User: A tyrosine sits on a helix of my target, the barrel domain protein annotated as HerA-ATP synthase, from unclassified Candidatus Dependentiae. How does my 75-residue minibinder meet it?

Target: MTNKHPSSTSNTNSKAFAEIIESSLDKSTAQCWEWDNLPLFGSVISFSSSPDIVTLGCVTHVTTGSMDPMRYPYPYKKTEAELRQEQPQIFEFLKTTFTIQMLGQIHQTPNNHNILYMTPLQPAKIHTFVEYTPPHLVHLFFQKPDYLHVLFAHATNLYNIDELLLALNYQLLEKKLISPETIRNLCQTFSLLTGNDYRRLKLFLSRIQSFL

Starting binder: MIEELKEAFLEGDPDKVFELLLQMYEDGYREIFEYYENGLISEEEFRRYKSRSGEAFEVALNALYPVLIDLILFN

A model of the two together, with the target as the first chain:
Amino acid sequence: MTNKHPSSTSNTNSKAFAEIIESSLDKSTAQCWEWDNLPLFGSVISFSSSPDIVTLGCVTHVTTGSMDPMRYPYPYKKTEAELRQEQPQIFEFLKTTFTIQMLGQIHQTPNNHNILYMTPLQPAKIHTFVEYTPPHLVHLFFQKPDYLHVLFAHATNLYNIDELLLALNYQLLEKKLISPETIRNLCQTFSLLTGNDYRRLKLFLSRIQSFL
Amino acid sequence: MIEELKEAFLEGDPDKVFELLLQMYEDGYREIFEYYENGLISEEEFRRYKSRSGEAFEVALNALYPVLIDLILFN
């Protein structure tokens, strides 16, 4: 009894895979519709805030576990294939949630896209659909390092900005959505925002060098 | 100290440049503190000079960091 392929669903062309279940101005929690269709750490996701405004964020935390706190997964010593065949019901209690750190918004005007690198003025609405951001919007948004100002403004709420930036920019480079020149500009902005922390900058540079 | 700094910069040794800049900052701070401790400047003057010294250090670091970035990432 599933309706996983209804042709009448108007959202079948959408890249949506999750919806927002908790929100604040700078971050939201979303739950994946399918527990095993989940975003990577540092990946770019987005949602429509209004008909002409797309809010972009990056994934800072992903958790899969039981939706029933009284039914913790048991370690059966079996492969996933064996479990799906022998005890498929155990997967029905799994859920995946992830945290979105907001980076800014793309405002679509009739002739152009205007990018605002700032914290949203309102929390995202609960139940808003979340999608993997289309590559052309990712390309536009990440040509400038200005999103770093938003990340650093929320630094007390972020526990691993350096790790997040590495994961994000690795994925952007792998998908050829940014260039090495964009990375130079990112590192220059990073150095300004980290001030006199020479060791932090030098370490960050050496880690980025590893995947350029 | 200025000559040592120029030599380190020309040699492309950012660790040494940073060490020299940090030493200059620490020496300047120590001198300002000694003046305050000996009553030669007021507490307000001490705070002002300390702030200017910190700003100068940050400006120097902001000049160093693009060189470090290019050295590590692209050379």
């Amino acid at each position: 009894m599933t309706n996983k392929h209804p042709s009448s669903t108007s959202n079948t062309n959408s890249k949506a895979f999750a919806e927002i279940i908790e929100s604040s101005l700078d971050k939201s929690t979303a739950q994946c519709w399918e527990w095993d269709n989940l975003p990577l750490f540092g990946s770019v996701i987005s949602f429509s805030s209004s008909p002409d405004i797309v809010t972009l964020g990056c994934v800072t935390h992903v958790t899969t576990g039981s939706m029933d706190p009284m039914r913790y997964p048991y370690p059966y010593k079996k492969t996933e294939a064996e479990l799906r065949q022998e005890q498929p019901q155990i997967f029905e209690f799994l859920k995946t949630t992830f945290t979105i750190q907001m980076l800014g918004q793309i405002h679509q005007t009739p002739n152009n896209h205007n990018i605002l690198y700032m914290t949203p003025l309102q929390p995202a609405k609960i139940h808003t659909f979340v999608e993997y951001t289309p590559p052309h919007l990712v390309h536009l948004f990440f040509q400038k390092p200005d999103y770093l100002h938003v990340l650093f403004a929320h630094a007390t709420n972020l526990y691993n900005i350096d790790e997040l930036l590495l994961a994000l920019n690795y994925q952007l480079l792998e998908k050829k959505l940014i260039s090495p020149e964009t990375i130079r500009n990112l590192c220059q902005t990073f150095s300004l925002l980290t001030g006199n922390d020479y060791r932090r900058l030098k370490l960050f540079l050496s880690r980025i060098q590893s995947f350029l | 100290m200025i000559e040592e700094l120029k030599e380190a910069f020309l040699e492309g040794d950012p660790d040494k440049v940073f060490e020299l800049l940090l030493q200059m900052y620490e020496d300047g701070y120590r001198e300002i503190f000694e003046y305050y401790e000996n009553g030669l400047i007021s507490e307000e003057e001490f705070r002002r000079y300390k702030s200017r010294s910190g700003e100068a250090f940050e400006v120097a670091l902001n000049a160093l960091y693009p060189v470090l970035i290019d050295l590590i990432l692209f050379n």

Model: That tyrosine, Y198, touches D15 and F18 on the binder's second helix and Y65 and L68 on its third. The third helix continues past the target's L201 and L205 toward R184. All structures and outcomes here come from computation, not experiment. Residues numbered 180 or higher are the target's, and the rest are the binder's.

User: Take P14L, F33E and D70E. P14 grazes Y198, F33 has no lasting target contact, and D70 forms a salt bridge with R184.

Model: This mutant is predicted to be advantageous and becomes the best design so far. E70 keeps the bridge and also packs against R184, while L14 still only grazes Y198 and E33 makes no contact. Glutamate's extra reach may help, though the changes aren't separated.

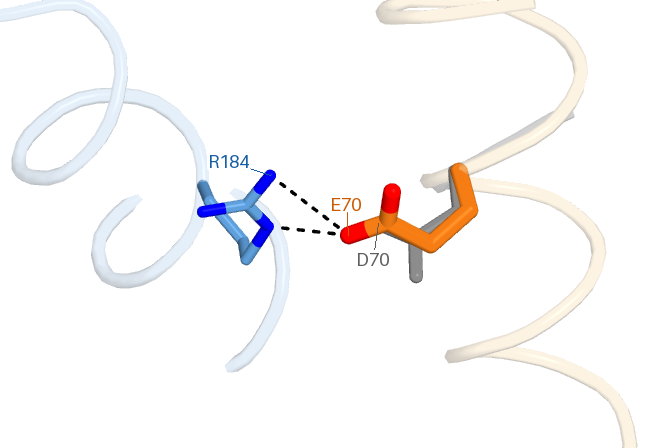
D70E beside R184, with the old side chain gray, the new one orange and target residues blue. Each close-up shows one of several predicted models, with close polar atoms joined by dashes; a bond that most other predictions lack is treated as absent in the text.

User: On that design, what about R47D, N62Y and Y65N? R47 is off the interface, N62 brushes L192, and Y65 lies against S191 and L201, hydrogen bonding to the G195 backbone.

Model: Together they are predicted to be damaging. Y62 rests on L192, while N65 hydrogen bonds to S191 and the N196 backbone and still touches L201. These contacts don't explain the setback.

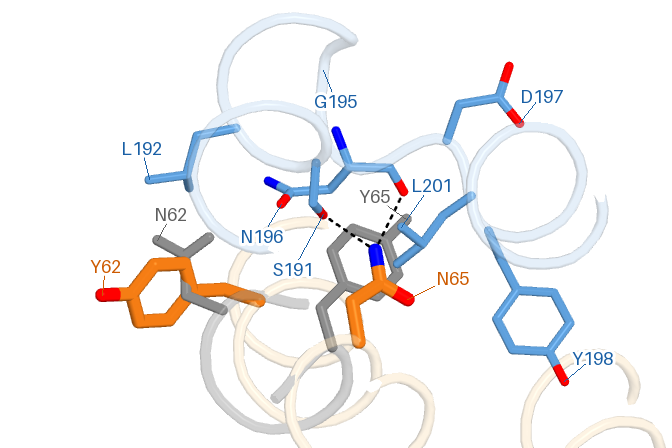
Y65N and N62Y near S191, L192, N196 and L201.

User: And D15S, F18L and F74L? D15 hydrogen bonds to Y198 and pairs with K202, F18 leans on Y198, and F74 covers P180 and R184.

Model: The predicted damage is severe, with no reliable binding pose. Losing a charge pair and both aromatic rings may weaken both ends of the interface.

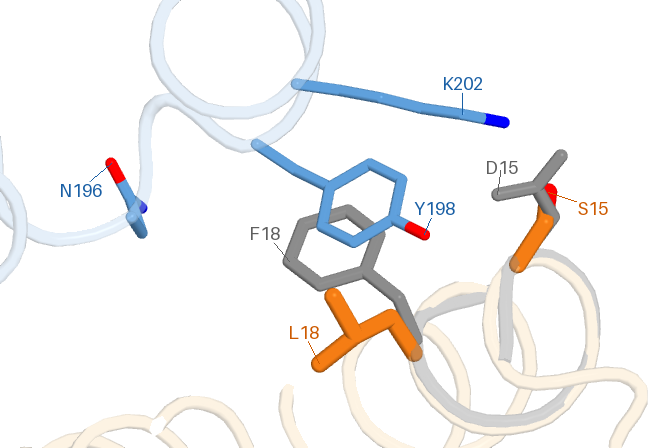
D15S and F18L near Y198 and K202, laid onto the earlier design's pose.

User: Suppose Y65N, at the S191 and L201 contact, comes with S53V and G54D, where neither old residue touches the target.

Model: That is predicted to be tolerated, with no real gain, so it isn't kept. N65 makes the same hydrogen bonds as before, which may offset the lost ring.

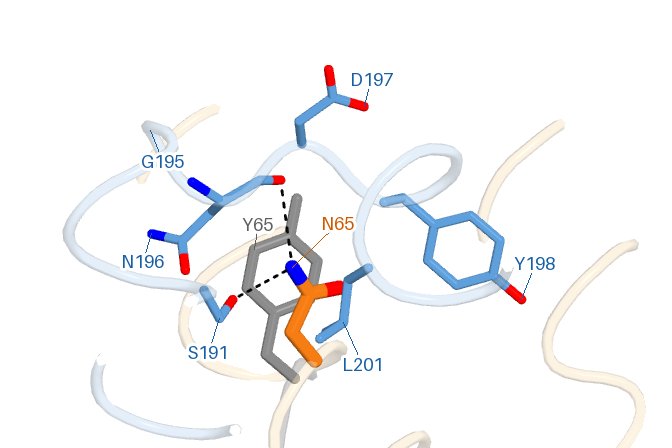
Y65N among S191, G195, N196 and L201.

User: What if the same Y65N accompanies E58N and V59A, also at positions without steady contacts?

Model: The combination is predicted to be advantageous and is now the best design so far. N65 repeats its bonds, and N58 adds one to N196. Because Y65N brings no gain in its other settings, this added bond to the target's loop is a plausible contributor.

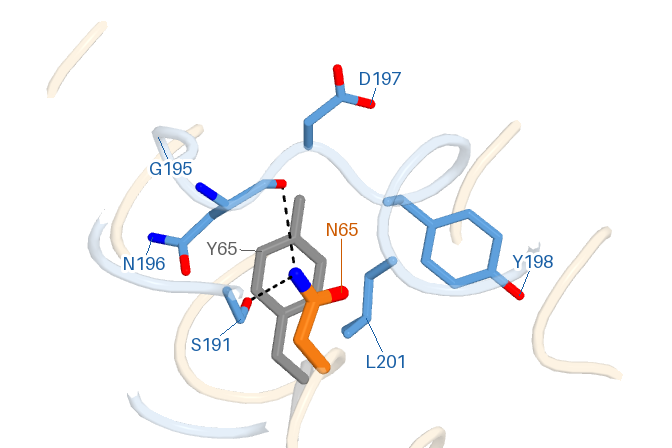
Y65N beside S191 and N196.

User: From there, try E19Q, I69L and F74Q. E19 pairs with R199, I69 contacts C187, Q188, L201 and L205, and F74 covers P180 and R184.

Model: These are predicted to be very damaging. Q19 loses the salt bridge, L69 loses both target leucines, and Q74 only skims R184. Even an isomer of isoleucine seems to fit differently here.

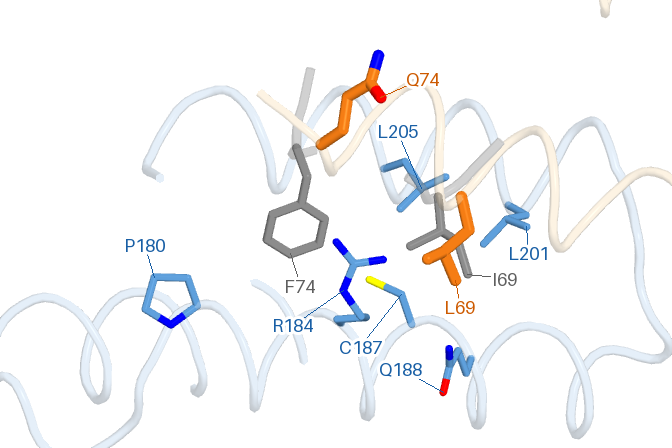
I69L and F74Q near P180, R184, C187 and L205.

User: How about N58T, N62D and L73Q? N58 bonds to N196, N62 grazes L192 and N196, and L73 nestles against L205, I208, Q209 and L212.

Model: Heavy damage is predicted. D62 bonds to N196, but T58 doesn't, and Q73 retains just a backbone hydrogen bond to Q209. A polar amide probably suits this greasy patch poorly.

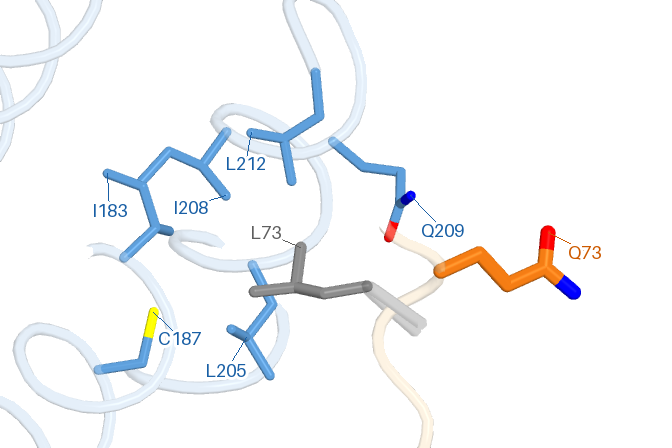
L73Q facing L205, I208, Q209 and L212.

User: Consider F18L, E19H and L61N. F18 now rests on Y198 and R199, E19 pairs with R199, and L61 touches N196.

Model: The mutant is predicted to be highly damaging and has no trustworthy pose. F18L is shared with the earlier mutant that lost its pose, which casts suspicion on removing that ring.

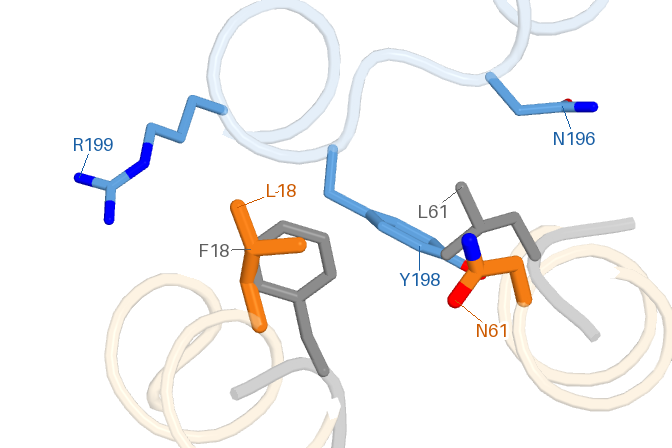
F18L and L61N near N196, Y198 and R199.

User: What of F18W, N65M and L68Y? F18 meets Y198 and R199, N65 bonds to S191 and N196, and L68 sits among Y198, L201, K202 and L205.

Model: They are predicted to be strongly damaging. W18 loses R199, M65 packs without the hydrogen bonds, and Y68 loses L201. Larger side chains may fit poorly around Y198.

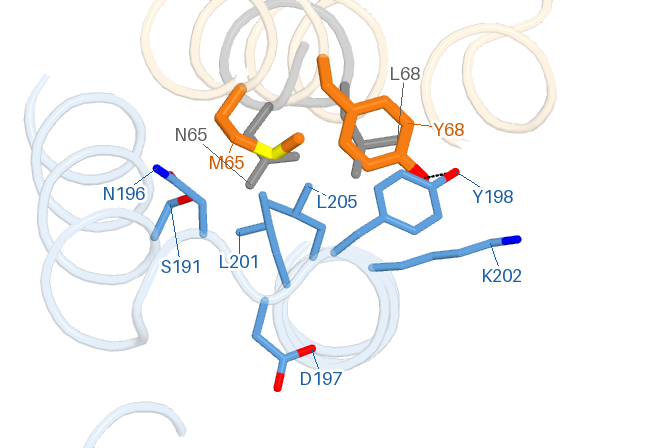
N65M and L68Y near S191, Y198, L201 and L205.

User: Next come D15E, N58S and E70Q. D15 engages Y198 and K202, N58 bonds to N196, and E70 pairs with R184.

Model: Conservative as they look, they are predicted to be badly damaging, leaving the pose uncertain. Hydrogen bonds depend on reach and salt bridges on charge, so any of them could be responsible.

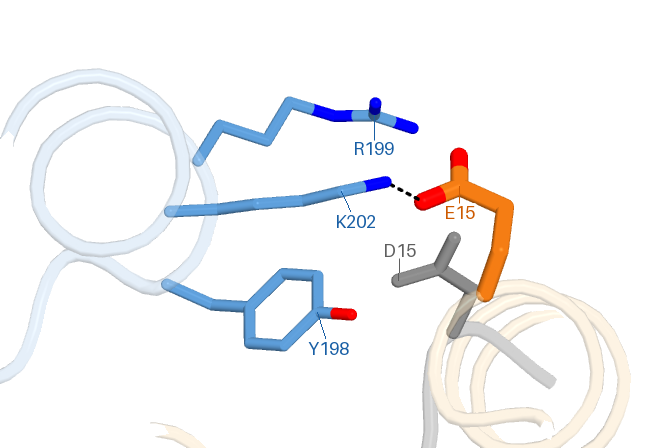
D15E near Y198, R199 and K202.

User: And L22I, E70K and F74V? L22 brushes R199, E70 and F74 both meet R184, and F74 also touches P180.

Model: The prediction is severe damage, without a dependable pose. Lysine would put a positive charge beside R184, and valine offers less surface than phenylalanine.

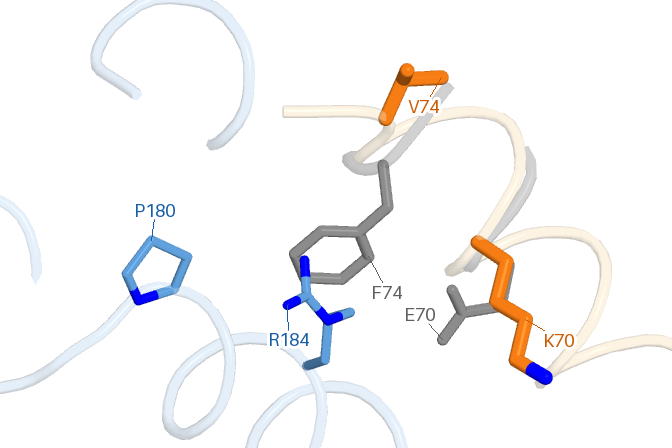
F74V and E70K beside P180 and R184.

User: How do L22E, I69Y and L73Q fare? L22 skims R199, while I69 and L73 flank L205.

Model: They too are predicted to be very damaging, and no convincing pose emerges. Tyrosine may crowd the space by C187 while glutamine takes away nonpolar contact.

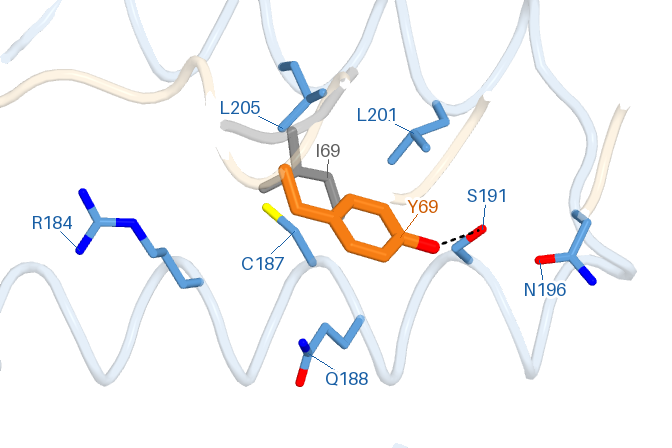
I69Y among C187, Q188, L201 and L205.

User: Take F18D, L64Q and I72L. F18 and L64 lie against Y198, and I72 touches L205 and Q209.

Model: Predicted damage is again large, with the binder's placement unresolved. Polar replacements likely strip Y198 of its hydrophobic cover.

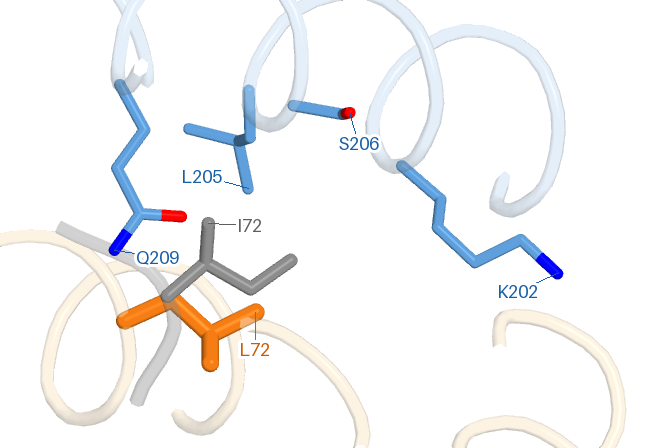
I72L near K202, L205 and Q209.

User: What about I72L, at that L205 and Q209 contact, with N62F and F74N? N62 grazes L192 and N196, and F74 covers P180 and R184.

Model: This is predicted to be damaging, though less drastically. L72 preserves the old contacts and F62 rests on L192, but N74 disengages and L73 loses I208, Q209 and L212. The end of the helix appears to loosen.

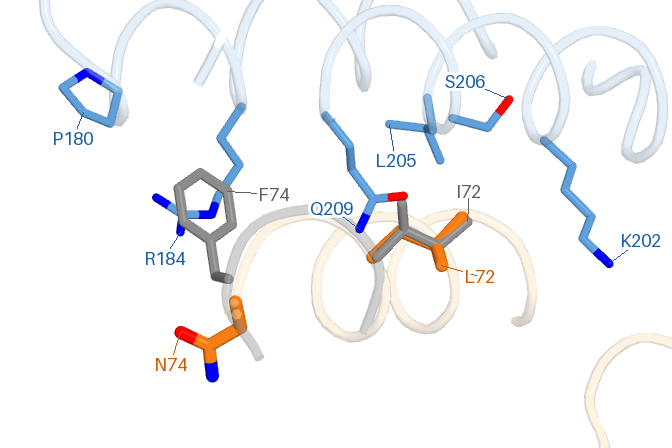
I72L and F74N near P180, R184, L205 and Q209.

User: Try F18L, N65Y and L73V. F18 leans on Y198 and R199, N65 bonds to S191 and N196, and L73 spans L205 to L212.

Model: The set is predicted to be deeply damaging, with no credible pose. Y65 is compatible with a pose in earlier designs, so the smaller side chains at 18 and 73 are likelier causes.

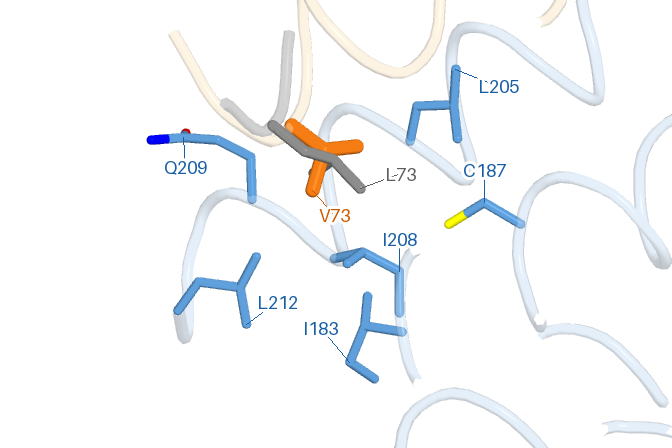
L73V facing L205, I208 and L212.

User: And D15K, L68V and F74E? D15 pairs with K202, L68 sits between Y198 and L205, and F74 covers P180 and R184.

Model: These are predicted to be severely damaging, and the pose is again unclear. K15 could repel K202, while the other changes reduce hydrophobic surface.

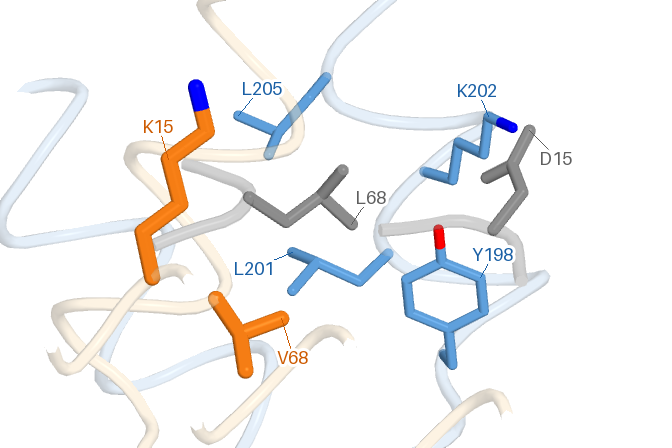
L68V and D15K near Y198, K202 and L205.

User: What happens with K6R, R47D and P66L? None of the old residues steadily touches the target.

Model: This mutant is predicted to be advantageous and takes over as the best design so far. L66 packs against Q188, while R6 and D47 stay off the interface. Replacing a proline may also steady the third helix, though its share of the gain is unknown.

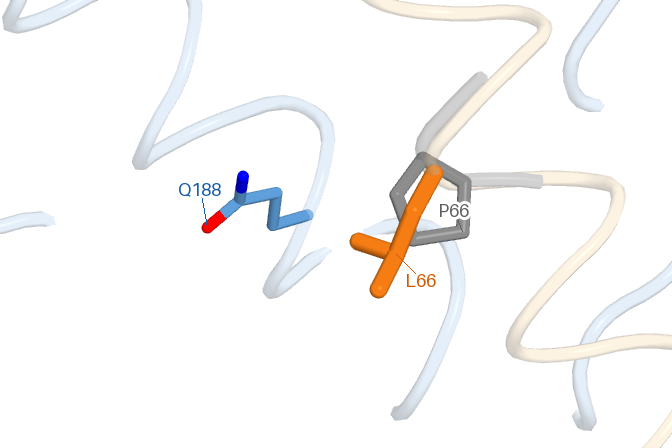
P66L beside Q188.

User: On that design, consider N58Q, L68N and E70K. N58 bonds to N196, L68 contacts Y198, L201, K202 and L205, and E70 pairs with R184.

Model: They are predicted to be very damaging. Q58 bonds to N196 and the G195 backbone, but N68 holds only L205 and K70 leaves R184. The extra bond apparently can't repay the lost packing and salt bridge.

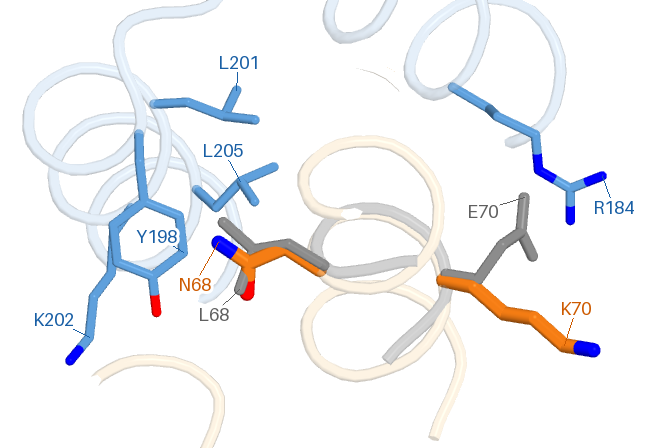
L68N and E70K near R184, Y198, L201 and L205.

User: Which design is best overall, and what does this target want?

Model: The best carries K6R, P14L, F33E, R47D, E58N, V59A, Y65N, P66L and D70E. Its predicted interface is confident and far better than the starting one.

Final binder: MIEELREAFLEGDLDKVFELLLQMYEDGYREIEEYYENGLISEEEFDRYKSRSGEAFNAALNALNLVLIELILFN

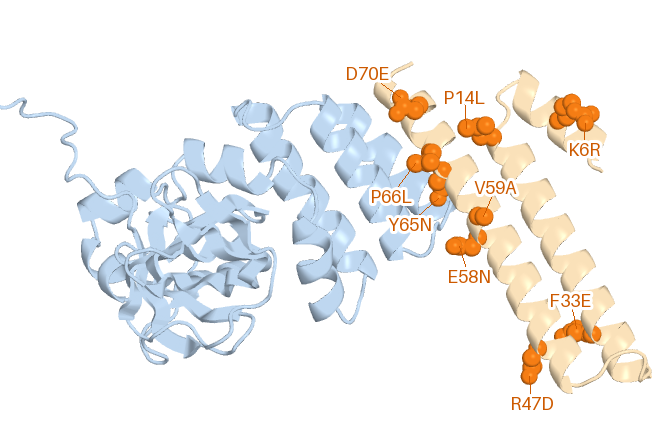
The final complex, with the target pale blue, the binder pale orange and changed side chains as orange spheres.

The predictions favor hydrophobic cover for Y198 from L14, F18, L64 and L68, with L68, I69, I72 and L73 gathered around L205 and F74 over P180 and R184. They favor acids at binder positions 15 and 70, facing K202 and R184, and asparagines at 58, 62 and 65 to hydrogen bond with N196, the last also reaching S191. Leucine at 66 suits Q188.

They disfavor lysine at 15 or 70, replacing F18 or F74, and polar or differently sized residues at 68, 69 and 73. Since every mutant combines several changes, these preferences remain inferences.